# Shaping a minibinder for a Lysobacter resolvase domain

The target is a resolvase N-terminal domain protein from Lysobacter, and the sequence used here may be just one domain of it. The binding site combines a helix, strands and loops, with hydrophobic side chains bordered by charged ones.

Target sequence: MDPFIIPPTDPREPLRIAMYCQTLWADTDFIGYQKTVITDTLRRCADVPPVLSTYIDNGYCANTQIRPDFQRLLLDVAARKIDVIAVCDWGRLATTDADMGQLLRFFYQHDTLVIECKTTPARLVLLAA

Starting minibinder, 70 residues: MREVIRATARFVARYPRKHRRLGLIKAYTEEEAAEEIERELERKSKKQLRKIFERAAEMDEEVRRALEEA

The predicted pose of the binder on its target:
């Protein structure tokens, strides 16, 4: 039993999953592709459908803080509203290993996991090297 | 190397319920999850492991100490 349960938990309580999609250049087809990859993967994995929240930065570089929905995602993570961040691949979140490491530190500090869904099965980004 | 793998697996295994719900592991307990993650890490190349260990060492003291002693 996890001694820090509030809320504990019914093990079947839905995960709160943030679907994050990003493109460097505006491309609604590529955003749609990323959504499909993520939702297909989550459908195959979940025995209880997750609660999905969608965050989209269409035409923003992943190496900057100037990503409106990424900023909103970070605030929601800090507020502990998110259990898992799902991306098609980790390059949607960061362009360097150093930046990804900083993000992972922040996410794990707030009990938030990050998965990439381009592979089958999905992979934990911490272990995707 | 084995000690760094075990430390890293224990760090990652802190969330066994989420891992299970995502299909990443079958284990119910932290200890079982750590064993399952160890097996996954053991299949990775040394280059992959080095990157993973560096990431985990930035987040967890046990991993950092194990990496320094290796």
């Amino acid at each position: 039993m996890d001694p820090f349960i509030i809320p504990p938990t019914d093990p079947r309580e839905p995960l709160r999953i943030a679907m994050y999609c990003q493109t460097l250049w505006a491309d609604t087809d590529f955003i749609g592709y990323q959504k499909t990859v993520i939702t297909d993967t989550l459908r195959r994995c979940a025995d209880v459908p997750p609660v999905l929240s969608t965050y989209i930065d269409n035409g923003y570089c992943a190496n900057t803080q100037i990503r409106p929905d990424f900023q909103r995602l970070l605030l929601d993570v800090a507020a502990r509203k998110i259990d898992v961040i799902a991306v098609c691949d980790w390059g949607r979140l960061a362009t360097t290993d150093a930046d990804m490491g900083q993000l992972l530190r922040f996410f794990y500090q707030h009990d938030t996991l990050v998965i990439e869904c381009k592979t089958t099965p999905a992979r934990l980004v911490l272990l995707a090297a | 190397m084995r000690e760094v793998i075990r430390a890293t697996a224990r760090f990652v295994a802190r969330y066994p319920r989420k891992h299970r719900r995502l299909g990443l592991i079958k284990a119910y307990t932290e200890e079982e999850a750590a064993e399952e993650i160890e097996r996954e890490l053991e299949r990775k190349s040394k280059k992959q492991l080095r990157k993973i260990f560096e990431r985990a060492a930035e987040m967890d003291e046990e991993v950092r100490r194990a990496l320094e002693e290796a």

All structures and binding effects here are computed, not measured. Each trial alters the best design so far, called the template, and is compared with it.

## The third helix and the surface around target Tyr108

What happens when the binder takes Ile52→Tyr and Arg55→Lys together? Predicted affinity falls sharply. In the template, Ile52 rests against target Leu127 and Ala129, while Arg55 pairs with target Asp97 and hydrogen-bonds to the target backbone. The variant cannot be placed reliably, and this trial does not separate the two changes.

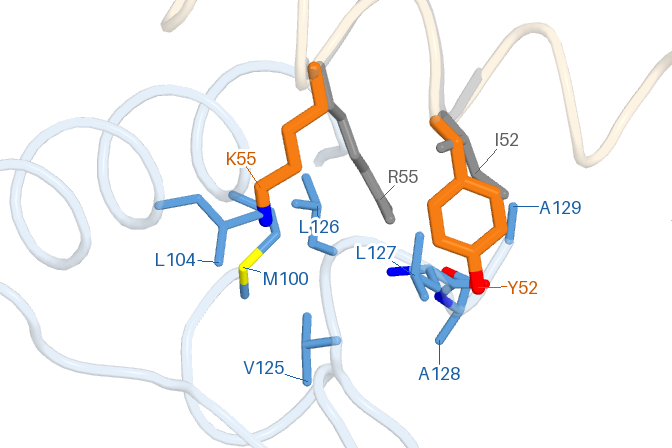
Arg55→Lys and Ile52→Tyr overlaid on the template's pose near target Met100 and Val125 to Ala129, with old side chains gray, new ones orange and target residues blue. In every panel, a dashed line is a polar contact in that particular model; only those that persist from model to model count as bonds in the text.

How does Tyr15→Met fare in the binder's first helix? It is predicted to be neutral, so the template stays. Methionine gives up the hydrogen bonds to target Asp111 and the Tyr108 backbone but still touches target Tyr108 and Leu113. A new salt bridge from binder Lys18 to Asp111 may compensate.

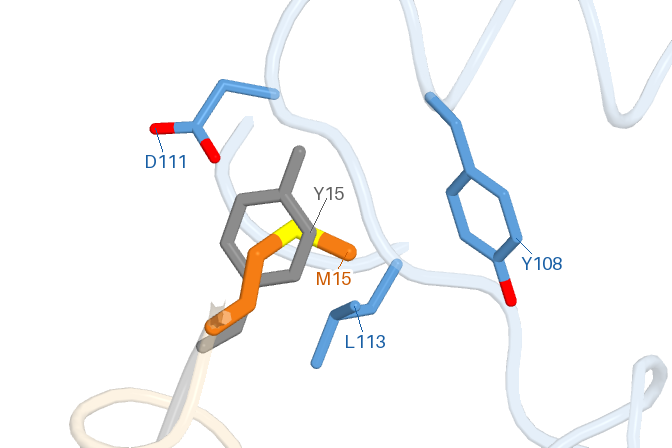
Tyr15→Met beside target Tyr108, Asp111 and Leu113.

Does Lys44→Tyr, in a binder loop, make a difference? Predicted affinity holds about level, and lysine is retained. Either residue hydrogen-bonds to the backbone of target Leu127, and the ring adds no further contact.

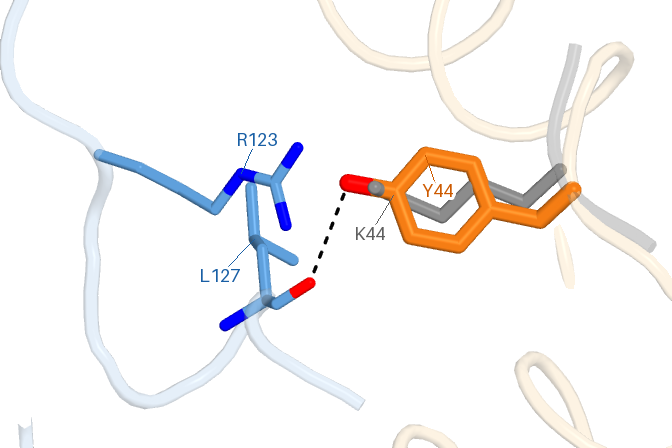
Lys44→Tyr near target Arg123 and Leu127.

What about Met59→Asp in the third helix? This is computed to be highly unfavorable, leaving no dependable bound structure. Methionine lies against target Leu104, Arg105, Tyr108 and Leu126. A short, charged aspartate probably cannot cover this largely hydrophobic patch, even with an arginine nearby.

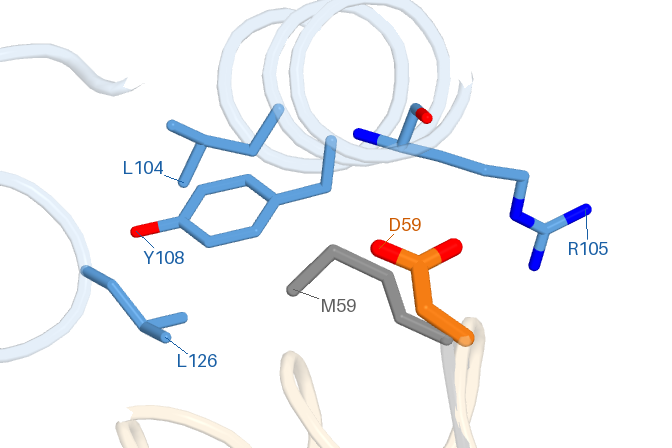
Met59→Asp overlaid on the template's pose, with target Leu104, Arg105, Tyr108 and Leu126.

Back in the first helix, what does His19→Ala do? Predicted affinity rises, and this variant becomes the template. Histidine only grazes target Leu113 and Leu124, and alanine just brushes Leu113. Removing a bulky polar group may let its neighbors settle: binder Lys18 gains a salt bridge to target Asp111. Other contacts are lost, however, so the explanation is tentative.

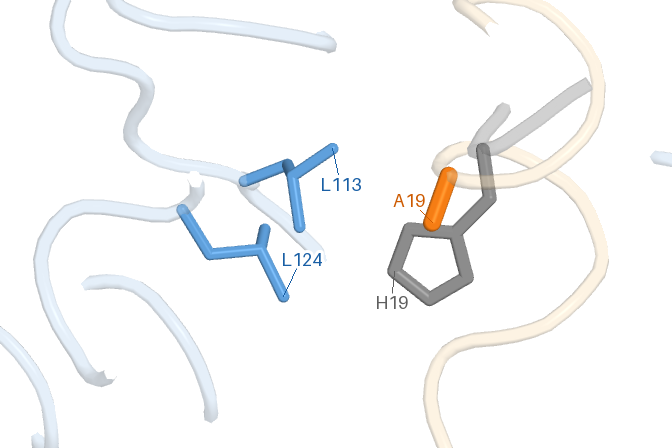
His19→Ala beside target Leu113 and Leu124.

## Around target Asp97 and Leu127

How do Leu22→Val and Arg55→His behave as a pair? They are predicted to weaken binding. In the first helix, leucine sits against target Leu15, Val84 and Ile115, a surface the shorter valine hardly reaches. Histidine bonds to the backbone of target Asp97 but loses arginine's salt bridge there, along with its bonds to the target backbone at Val125 and Ala128. Either change could be responsible.

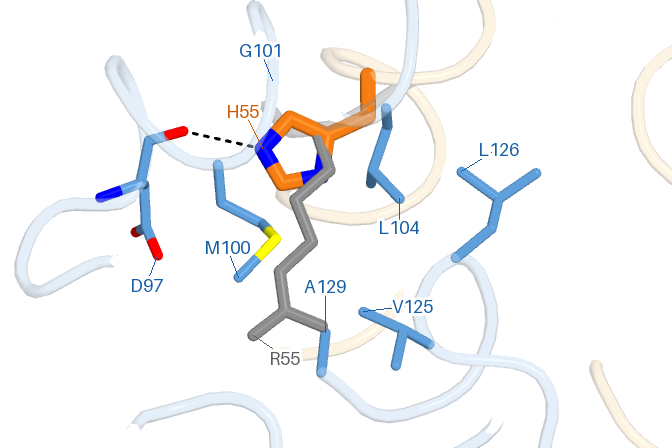
Arg55→His among target Asp97, Met100, Gly101 and Val125.

What follows from Ile52→Met alone? Predicted affinity falls. Methionine still meets target Leu127 and Ala129, but binder Arg55 loses touch with target Met100, and binder Met59 with target Leu126. Branched isoleucine may seat the third helix better than a flexible chain does.

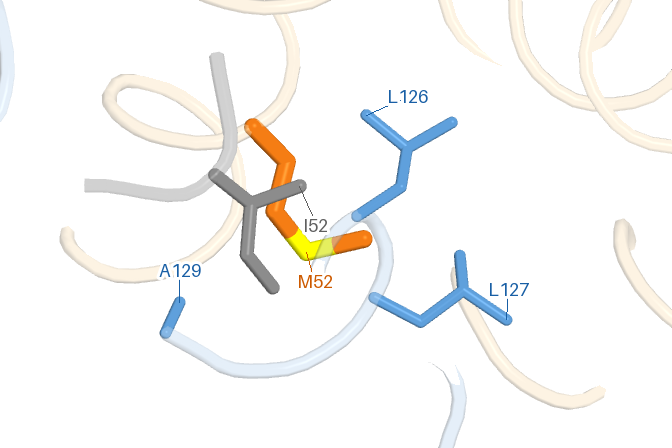
Ile52→Met beside target Leu126, Leu127 and Ala129.

Farther along that helix, does Glu58→Tyr matter? The change is predicted to be neutral and is not kept. The ring extends contact from target Gly101 to Ala98 and Gln102, while binder Tyr15 parts from target Leu113. Covering more surface here brings no evident net gain.

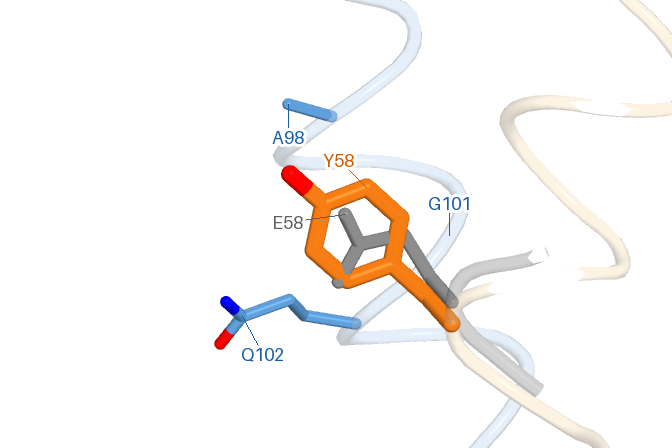
Glu58→Tyr with target Ala98, Gly101 and Gln102.

What does Leu41→Phe do in the second helix? It is predicted to be strongly deleterious, with no trustworthy binding arrangement. Leucine only skims target Leu127, so its direct contact explains little. The larger ring might disturb the binder's own packing.

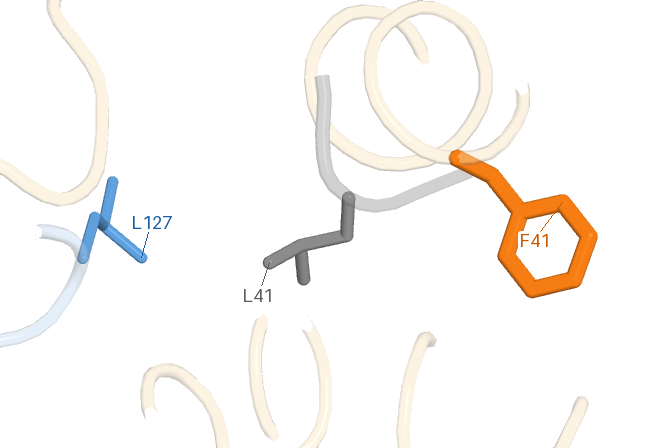
Leu41→Phe overlaid on the template's pose near target Leu127.

And Leu41→Ser combined with Ile52→Leu? Predicted affinity drops steeply, and the binder's position is again uncertain. Serine removes hydrophobic bulk, while leucine reshapes the side chain facing target Leu127 and Ala129. Their effects cannot be told apart.

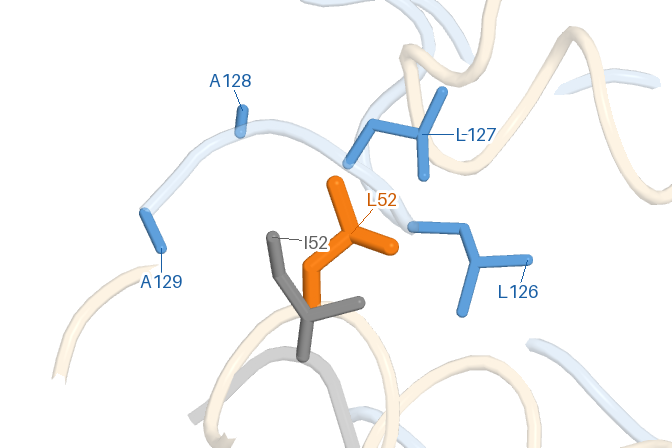
Ile52→Leu overlaid on the template's pose along target Leu126 to Ala129.

How does Ile52→Ala compare with the template? It is computed to be unfavorable. Alanine keeps contact with target Leu127 but no longer reaches Ala129. Together with the methionine trial, this suggests that both size and shape matter here.

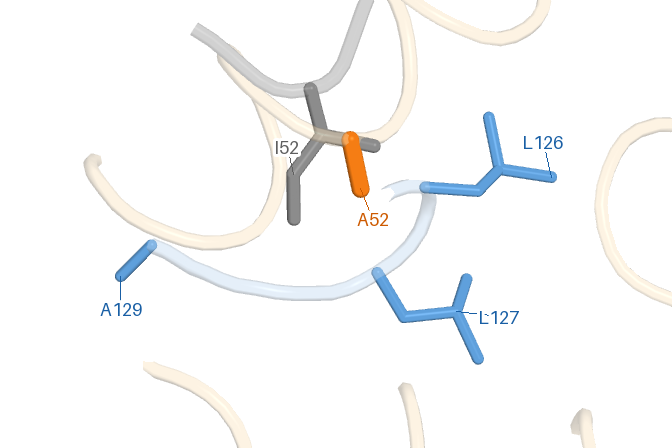
Ile52→Ala beside target Leu126, Leu127 and Ala129.

What comes of pairing Lys26→Glu with Arg55→Lys? The pair is predicted to strengthen binding, and both join Ala19 in the template. Lys55 preserves the salt bridge to target Asp97 and the bond to the Ala128 backbone, while trading contacts with target Trp90 and Val125 for Gly101 and Leu126. Binder position 26, in a loop, makes no lasting target contact with either charge. Neither change can take sole credit, though lysine's acceptability here points toward Tyr52 as the problem in the first trial.

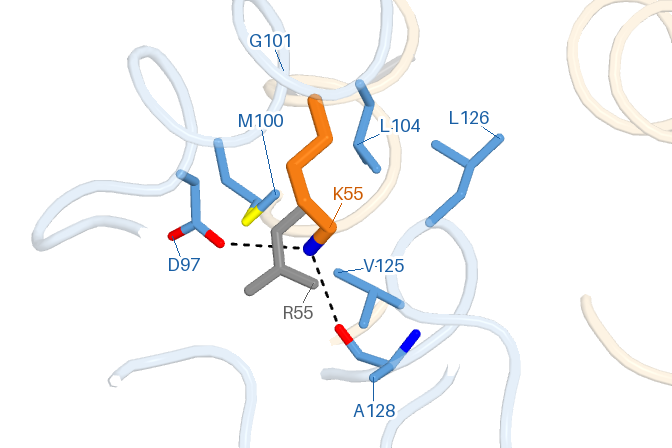
Arg55→Lys among target Asp97, Met100, Gly101, Leu126 and Ala128.

## The hydrophobic face and its surroundings

On this template, what is the effect of Met59→Gly? It is predicted to weaken binding greatly, and no convincing complex emerges. Glycine has no side chain to offer target Leu104, Arg105, Tyr108 and Leu126, and it can also loosen a helix. As with aspartate, lost hydrophobic coverage is a likely cause.

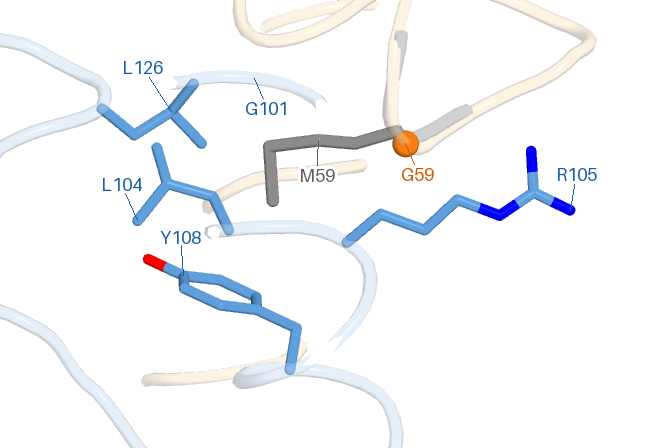
Met59→Gly overlaid on the template's pose, with target Leu104, Arg105, Tyr108 and Leu126.

How does Tyr15→Met fare in this new setting? This time predicted affinity falls. Methionine maintains contact with target Tyr108 and adds Leu124, so the contacts do not explain the decline. A change that is neutral in one design need not be neutral in another.

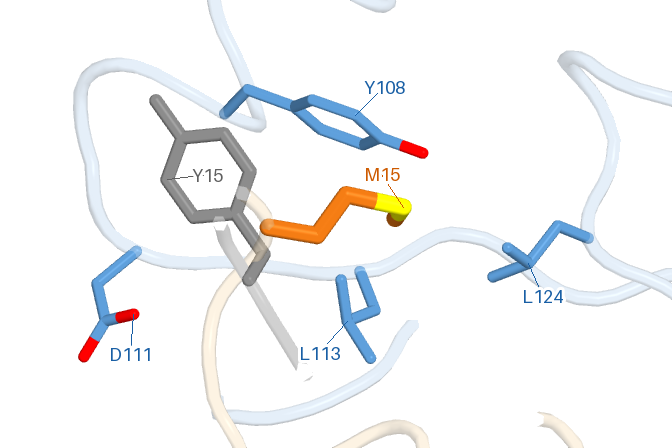
Tyr15→Met beside target Tyr108, Asp111, Leu113 and Leu124.

What if Glu31→Asp accompanies Ile52→Tyr? The combination is computed to be very unfavorable, with no reliable placement. Glu31, in the binder's second helix, has no persistent target partner, whereas Ile52 meets target Leu127 and Ala129. Crowding by tyrosine would fit the first trial too, but that change is never tested alone.

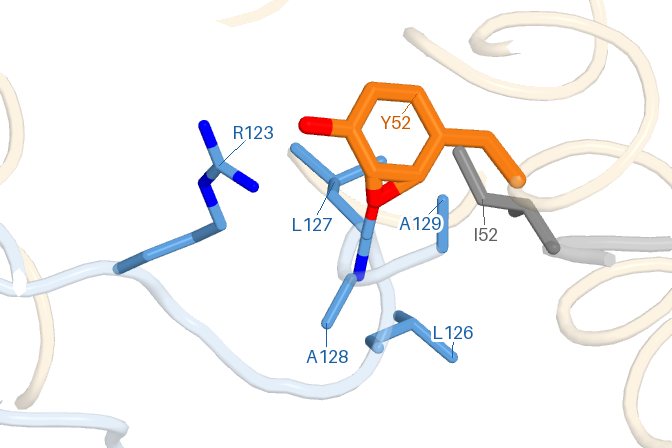
Ile52→Tyr near target Arg123 and Leu126 to Ala129.

Does Glu31→Tyr have an effect by itself? Predicted affinity falls a long way, and the bound arrangement becomes uncertain. No lost contact of Glu31 accounts for this. Glutamate may support the binder's fold, so Asp31 cannot be assumed harmless in the previous trial.

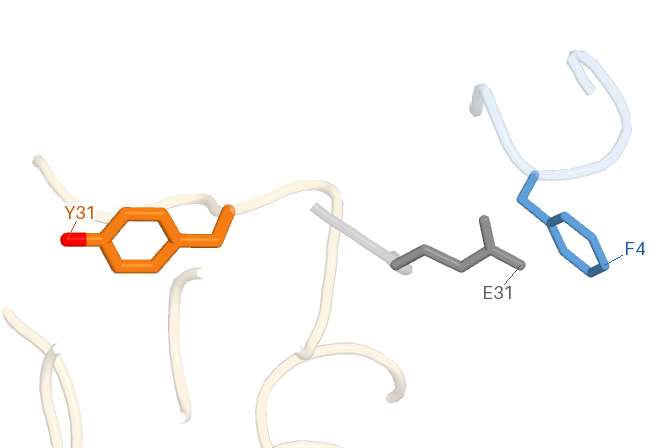
Glu31→Tyr overlaid on the template's pose near target Phe4.

What does Pro16→Tyr do in the first helix? It is predicted to be highly beneficial and enters the template. Neither residue holds a contact with the target, so the effect is probably indirect: replacing proline restores a backbone hydrogen-bond donor and may make the helix more regular. Nearby, binder Tyr15 regains target Leu113 and binder Lys18 reaches target Val84, although contacts with target Pro11 and Ile115 disappear.

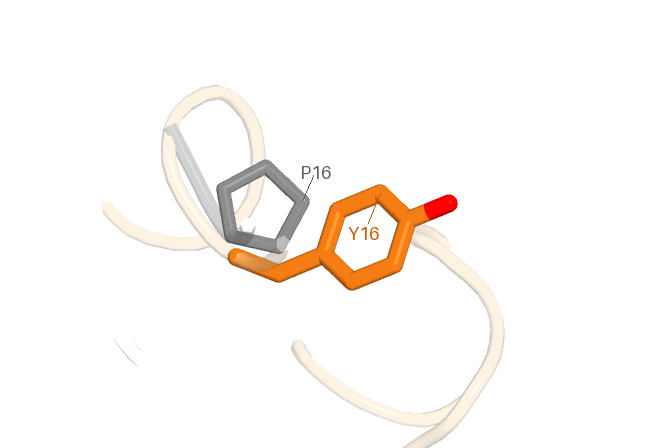
Pro16→Tyr, with no target residue close enough to be drawn.

## The interface as a whole

The best design carries Pro16→Tyr, His19→Ala, Lys26→Glu and Arg55→Lys. Its predicted binding is far better than that of the start, and its interface is modelled with confidence.

Final sequence: MREVIRATARFVARYYRKARRLGLIEAYTEEEAAEEIERELERKSKKQLRKIFEKAAEMDEEVRRALEEA

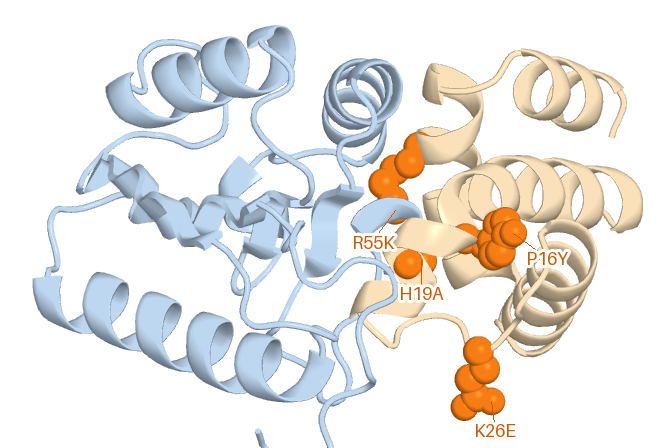
The final complex, with the target pale blue, the binder pale orange and side chains that differ from the start as orange spheres.

The predictions favor a hydrophobic center on the binder, with branched Ile52 against target Leu127 and Ala129, and long Met59 across target Leu104, Tyr108 and Leu126. Binder Phe11, Val12, Tyr15 and Leu22 extend that surface, with tyrosine a safer choice than methionine at 15.

Around this center, the modelled interface matches the target's aspartates with positive side chains. Binder Lys18 pairs with Asp83 and Asp111, Arg21 with Asp47, and Lys55 with Asp97, though of these only position 55 is varied. Outside the main contacts, the predictions favor small alanine at 19, tyrosine over proline at 16, and keeping Glu31 and Leu41. They argue against short or acidic replacements at 59, reshaping position 52, and assuming that a residue with little target contact is free to change.